Client: My target is a PEGA domain-containing protein from an unclassified Streptomyces, possibly just one domain of it, and the binder is an 80-residue minibinder.

Target sequence: MASASGTIVISRVPEAAFMAMAFKVRIDGVVAGKVRISSTVEFPVTPGMHRLQVTIGFYASIPVTIDVQPGGRYELTTGTGAYLDSFFRPKRYLVVAG

Starting design: MTEDEREEALEYIVVARFQFRVGLEYFSRFPAKQPEVARARVEYERRVNAVIAAGLLPADLKAELEEVLEDLRAFGRRLQ

The predicted pose of the binder on its target:
């Protein structure tokens, strides 16, 4: 029996920030795709550990690690976080939460 | 210049402008924090200049970013 791939599901919350631009979705350091405001995208991935991060320009999220099981589905949301992090902590301004 | 490179440059301009407006707005409300504002202004100038220097920006986008620098200088003068 072949192992099934897992699925990482990213939904970008509705908000005013960067509405006209997509966030880049990075899986294991590689841009796997983009997610636009109020949209959901899915990424098939191999079973095992995967590191997920979103970016736009020099803004980023703290990477999250997901231990993907065969056939597993992992639903996460993304958006901007604390207002002042956009100034003081740009590498954690974007948020990815499960 | 590829479409991806152009898109990335536009992303940097948009986020740099957003960051500067957040900083300017935040520190305008806290005059007692003038030393922190002065350091933040210098750091913002460094970031904008680095974006201008790093990319192959169209002239109109470069001019827009230079307007952000002028706003930052004007803000610094108001804190005196």
């Amino acid at each position: 029996m072949a192992s099934a791939s897992g699925t990482i599901v990213i939904s970008r919350v509705p908000e005013a920030a960067f509405m006209a631009m997509a966030f880049k979705v990075r899986i294991d350091g590689v841009v796997a795709g983009k997610v636009r405001i109020s949209s959901t995208v899915e990424f098939p991935v191999t079973p095992g550990m995967h590191r997920l991060q979103v970016t736009i320009g020099f803004y980023a999220s703290i990477p999250v690690t997901i231990d993907v099981q065969p056939g597993g589905r992992y639903e996460l949301t993304t958006g901007t976080g604390a207002y002042l992090d956009s100034f003081f902590r740009p590498k954690r301004y974007l948020v990815v939460a499960g | 210049m590829t479409e991806d490179e152009r898109e990335e440059a536009l992303e940097y301009i948009v986020v740099a402008r957003f960051q500067f407006r957040v900083g300017l707005e935040y520190f305008s409300r806290f005059p007692a924090k003038q030393p922190e504002v002065a350091r933040a202004r210098v750091e913002y100038e460094r970031r904008v200049n680095a974006v201008i220097a790093a990319g192959l920006l169209p002239a109109d986008l470069k001019a827009e970013l230079e307007e952000v620098l002028e706003d930052l200088r004007a803000f610094g003068r108001r804190l005196q």

How does the design sit?

Consultant: The structures and binding outcomes here all come from a prediction model rather than from measurement. The binder lays its first helix across a largely aromatic surface. At one end, binder E7 and E11 form salt bridges with target K34 and K24. In the middle, binder Y12, V15 and F18 meet loops carrying target I56, F58 and Y59. Farther along, binder V22, Y26 and F27 rest against target Y83, L84, F87 and F88.

Client: What does the mutation Q34G, in the binder's second helix, do?

Consultant: It scores level with the starting design, which stays our baseline, the best design so far. Neither glutamine nor glycine keeps a lasting hold on the target, so there is probably little to lose here.

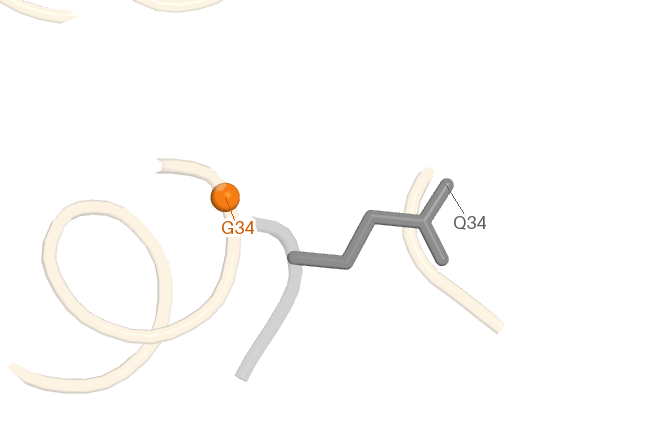
Q34G with the old binder overlaid on the new pose, old side chain gray and new orange; target residues, blue in these close-ups, are too distant to appear. In every panel, a dashed line is a polar contact in that particular model; the text counts only contacts that most of the models share.

Client: And G23I, in the first helix?

Consultant: That scores below the baseline. The glycine only grazes target F87. Isoleucine presses against it, but binder Q19 loses its hydrogen bond to that residue's backbone. The added bulk may hold the helix away.

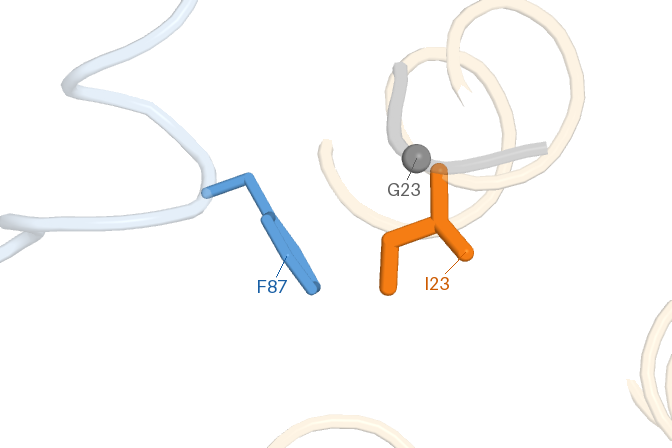
G23I beside target F87.

Client: What about its neighbor, with V22F?

Consultant: The predicted effect is positive, and this becomes the baseline. Valine touches target Y83, while phenylalanine reaches both Y83 and F87, plausibly a good match of aromatic surfaces. Binder K62 and L65, in the third helix, also come against target F58, although binder V14 and V15 leave target F18.

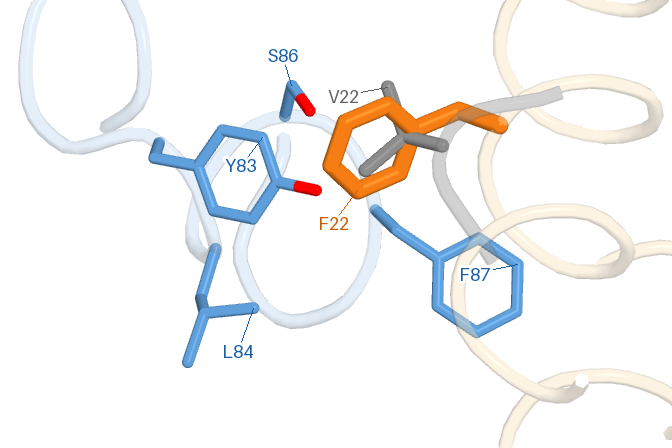
V22F with target Y83, L84, S86 and F87.

Client: How does F18W fare in the same helix?

Consultant: Far below the baseline. Binder F18 nestles against target F18 and Y59, and with tryptophan the model cannot place the binder reliably. The larger ring may not fit, but there are no dependable contacts to confirm that.

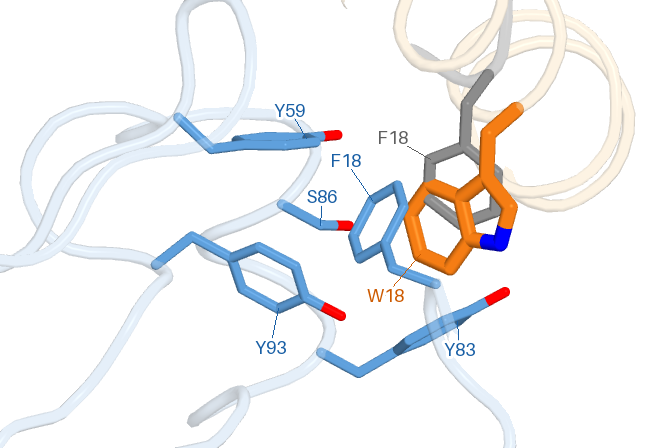
F18W among target F18, Y59, Y83, S86 and Y93.

Client: Take L69Q, in the third helix.

Consultant: Its predicted effect is strongly negative. Leucine lies against target F58, whereas glutamine finds no regular partner, and binder K62 leaves that ring too. A polar amide is probably a poor cover for such a greasy surface.

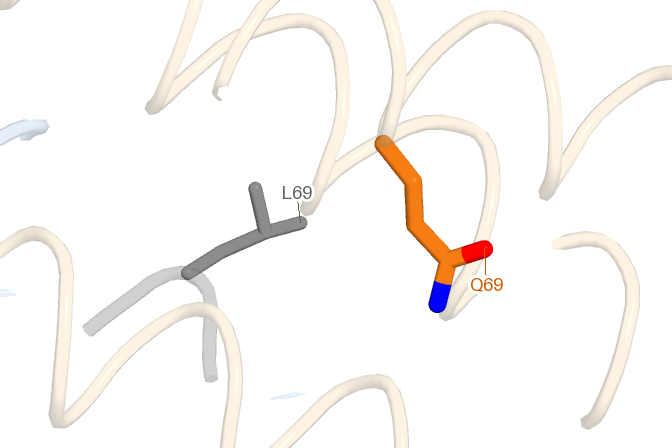
L69Q with the old binder overlaid on the new pose and no target residue in range.

Client: And L65M, one turn away?

Consultant: This step scores above the baseline and is carried forward alongside V22F. Both leucine and methionine touch target F58, so the contacts alone don't explain the gain. Methionine's flexible, sulfur-containing chain may mold better to the ring.

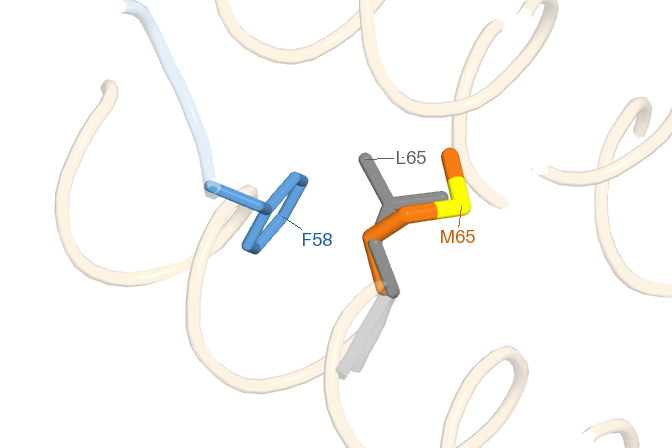
L65M beside target F58.

Client: Back in the first helix, what comes of Y12K?

Consultant: A large negative effect on predicted binding. The tyrosine covers target G57 and F58, and the lysine variant has no trustworthy docked position. Trading a broad ring for a flexible, charged chain likely removes an important support.

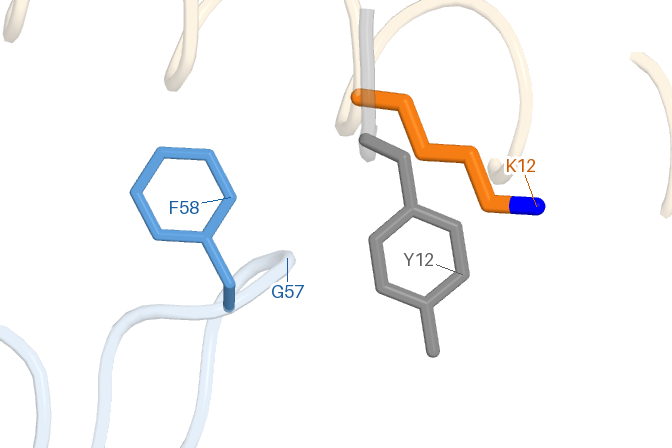
Y12K with target G57 and F58.

Client: What happens with R73M, in the third helix?

Consultant: It scores below the baseline. Arginine lies along target F87, F88 and P90 and donates a hydrogen bond to the F87 backbone. Methionine keeps the nonpolar contacts but cannot make that bond. Binder Q19 picks up a bond to the same residue's backbone, apparently without making up the loss.

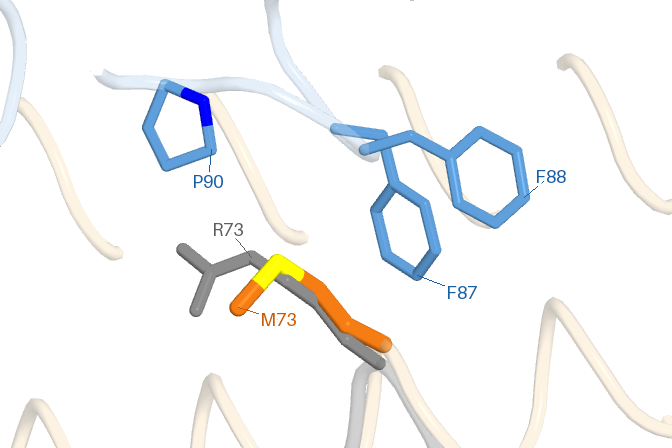
R73M with target F87, F88 and P90.

Client: Suppose position 22 goes back to valine, with F22V.

Consultant: The predicted effect is positive, so the new baseline carries L65M alone. Phenylalanine at this stage touches target Y83, L84 and F87. Valine gives up L84, but binder E25 gains a hydrogen bond and close contact with target Y83, and binder F18 reaches target S86. Since phenylalanine was favored before M65 arrived, the preferred size seems to depend on the rest of the interface.

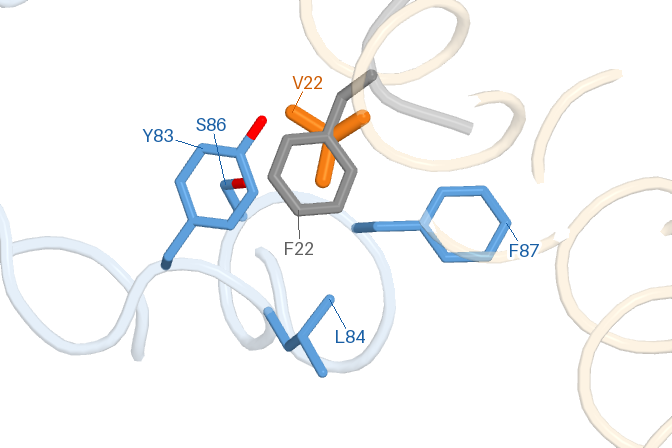
F22V with target Y83, L84, S86 and F87.

Client: What does R73N do?

Consultant: It falls far below the baseline. Asparagine keeps neither arginine's bond to the target F87 backbone nor its contacts with F87, F88 and P90, and the binder settles differently. Taken with the methionine result, this suggests the position needs both reach and a hydrogen-bond donor.

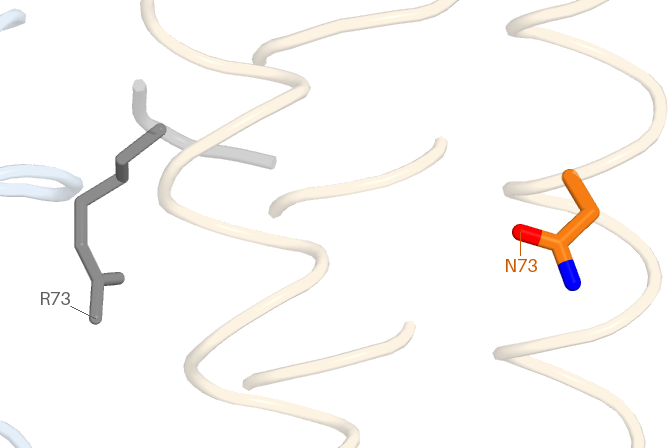
R73N with the old binder overlaid on the new pose and no target residue in range.

Client: How about G23A?

Consultant: The predicted effect is negative, and large. Alanine leans on target F87, which glycine merely brushes, while binder V22 loses F87 and binder E25 loses its snug contact with target Y83. Isoleucine also hurt, on a different baseline, so even a methyl group may intrude on the space this ring needs.

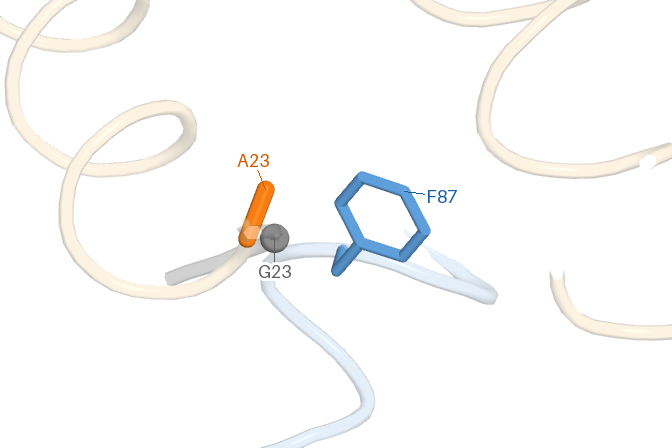
G23A beside target F87.

Client: And E7W, near the start of the first helix?

Consultant: That scores well below the baseline. The glutamate pairs with target K34, and with tryptophan the prediction offers no reliable binding arrangement. Losing the charge, adding the bulk, or both could be responsible.

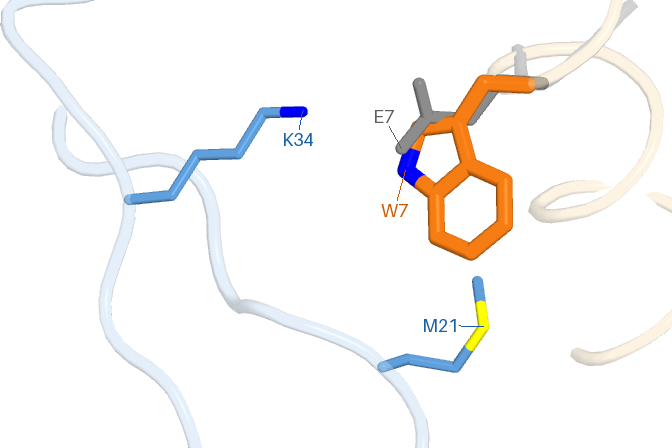
E7W with target M21 and K34.

Client: What is the result of E66F, in the third helix?

Consultant: A strongly negative predicted effect. Glutamate rests against target F58, presumably through its carbon chain. Phenylalanine might seem a natural partner for that ring, yet it makes no sustained contact. The binder moves, and its F18 loses target Y59 and S86.

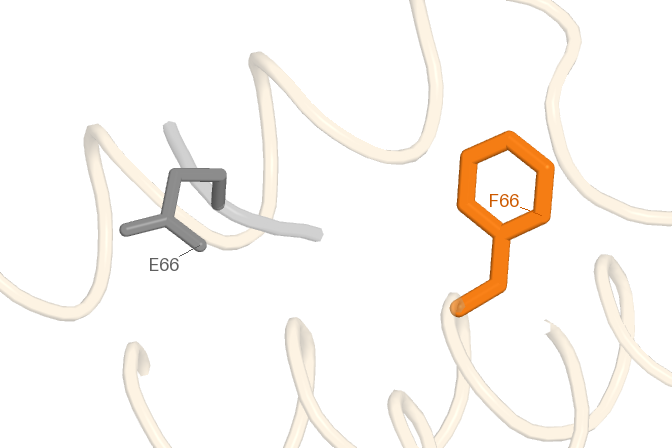
E66F with the old binder overlaid on the new pose and no target residue in range.

Client: What if E11K reverses a charge in the first helix?

Consultant: The variant scores far below the baseline. Binder E11 lies against target M21 and I56 and forms a salt bridge with target K24. Lysine would put two positive charges together, which may be why no convincing complex emerges.

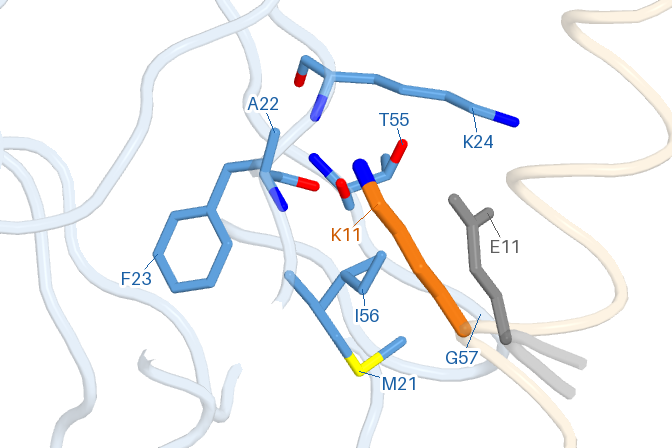
E11K overlaid on the earlier design's pose, with target residues including M21, K24, I56 and G57.

Client: And V15I, a turn along?

Consultant: The predicted effect is neutral, and the baseline keeps valine. Isoleucine retains target I56, F58 and Y59 and adds target F18 and M21. However, the salt bridges from binder E7 and E11 disappear, and binder F18 leaves target Y59, so gains and losses may cancel.

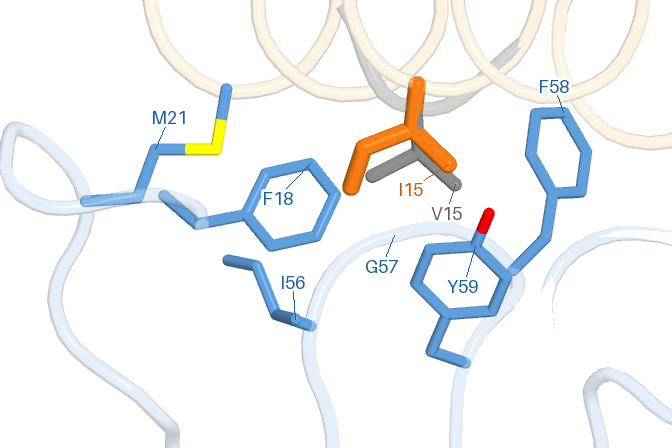
V15I with target F18, M21, I56, F58 and Y59.

Client: Where does F27R, farther down that helix, land?

Consultant: Far below the baseline. Phenylalanine meets target F87 ring to ring, while arginine fails to hold any target residue, and binder V22 loses F87 as well. A charged chain seems a poor substitute in this hydrophobic cluster.

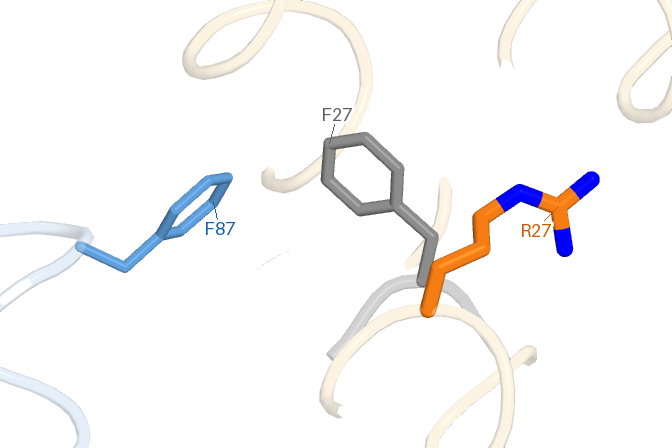
F27R beside target F87.

Client: What about shortening an acid with E25D?

Consultant: It scores about even with the baseline, so E25 stays. Aspartate preserves the hydrogen bond to target Y83 but lacks glutamate's additional nonpolar contact. That extra contact appears dispensable.

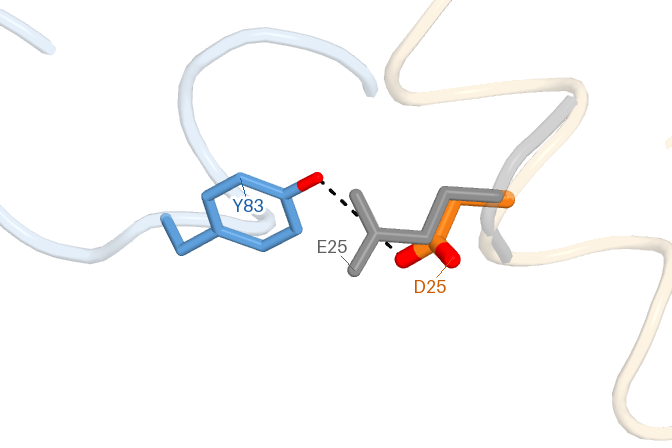
E25D beside target Y83.

Client: How does E66I behave?

Consultant: Its predicted effect is heavily negative. Isoleucine loses glutamate's contact with target F58, the binder is displaced, and its F18 again leaves target Y59 and S86. With aromatic and branched replacements behaving alike, this spot may need a flexible, polar residue, though the contacts don't establish why.

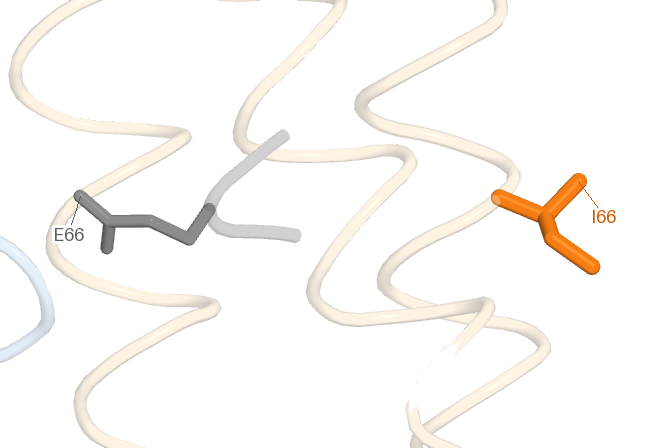
E66I with the old binder overlaid on the new pose and no target residue in range.

Client: And F27W?

Consultant: It scores far below the baseline. Tryptophan does not maintain phenylalanine's contact with target F87, and binder K62, M65 and E66 all come away from target F58. Aromatic character alone seems insufficient. Given the arginine result too, phenylalanine's size and shape probably matter.

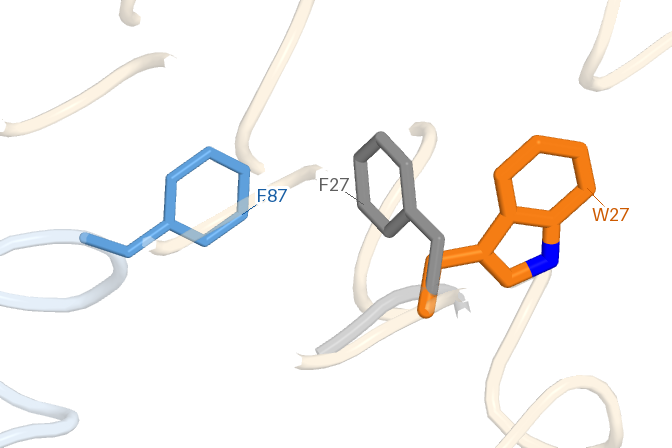
F27W beside target F87.

Client: Which design comes out best overall?

Consultant: The one carrying only L65M, since V22F is reversed along the way. It scores far above the start, and its predicted interface is confident. The first helix still spans the site, and the third now lies against target F58 at one end and target F87, F88 and P90 at the other.

Final design: MTEDEREEALEYIVVARFQFRVGLEYFSRFPAKQPEVARARVEYERRVNAVIAAGLLPADLKAEMEEVLEDLRAFGRRLQ

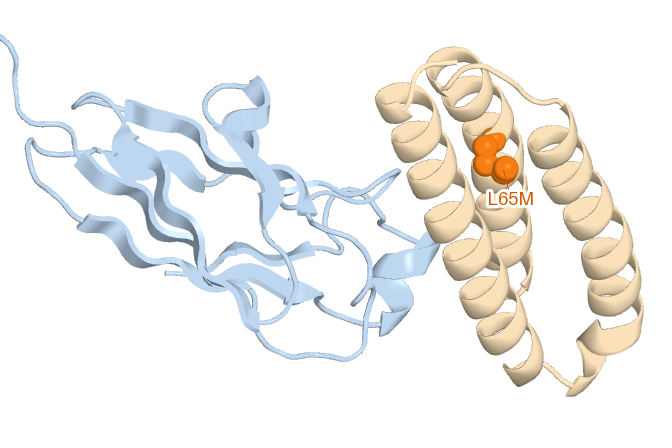
The final complex, with the target pale blue, the binder pale orange and the side chain that differs from the start as orange spheres.

Client: So what does this target want from a binder?

Consultant: The predictions favor close-fitting cover for two aromatic patches. Around target F58, they favor binder Y12, methionine at 65 and leucine at 69, with glutamate retained at 66. Around target F87 and F88, they favor phenylalanine at binder position 27, glycine at 23 to leave room, and arginine at 73 for its length and backbone hydrogen bond. Between the patches, binder position 18 prefers phenylalanine to tryptophan, and at the edge, glutamates at 7 and 11 complement target K34 and K24.

There is some latitude elsewhere in the binder: valine or isoleucine at 15, either acid at 25, and glutamine or glycine at 34. Position 22 depends on context, with valine preferred alongside M65. The predictions argue against lysine at 11 or 12, arginine at 27, glutamine at 69, tryptophan at 7, 18 or 27, hydrophobic bulk at 66, and a side chain at 23.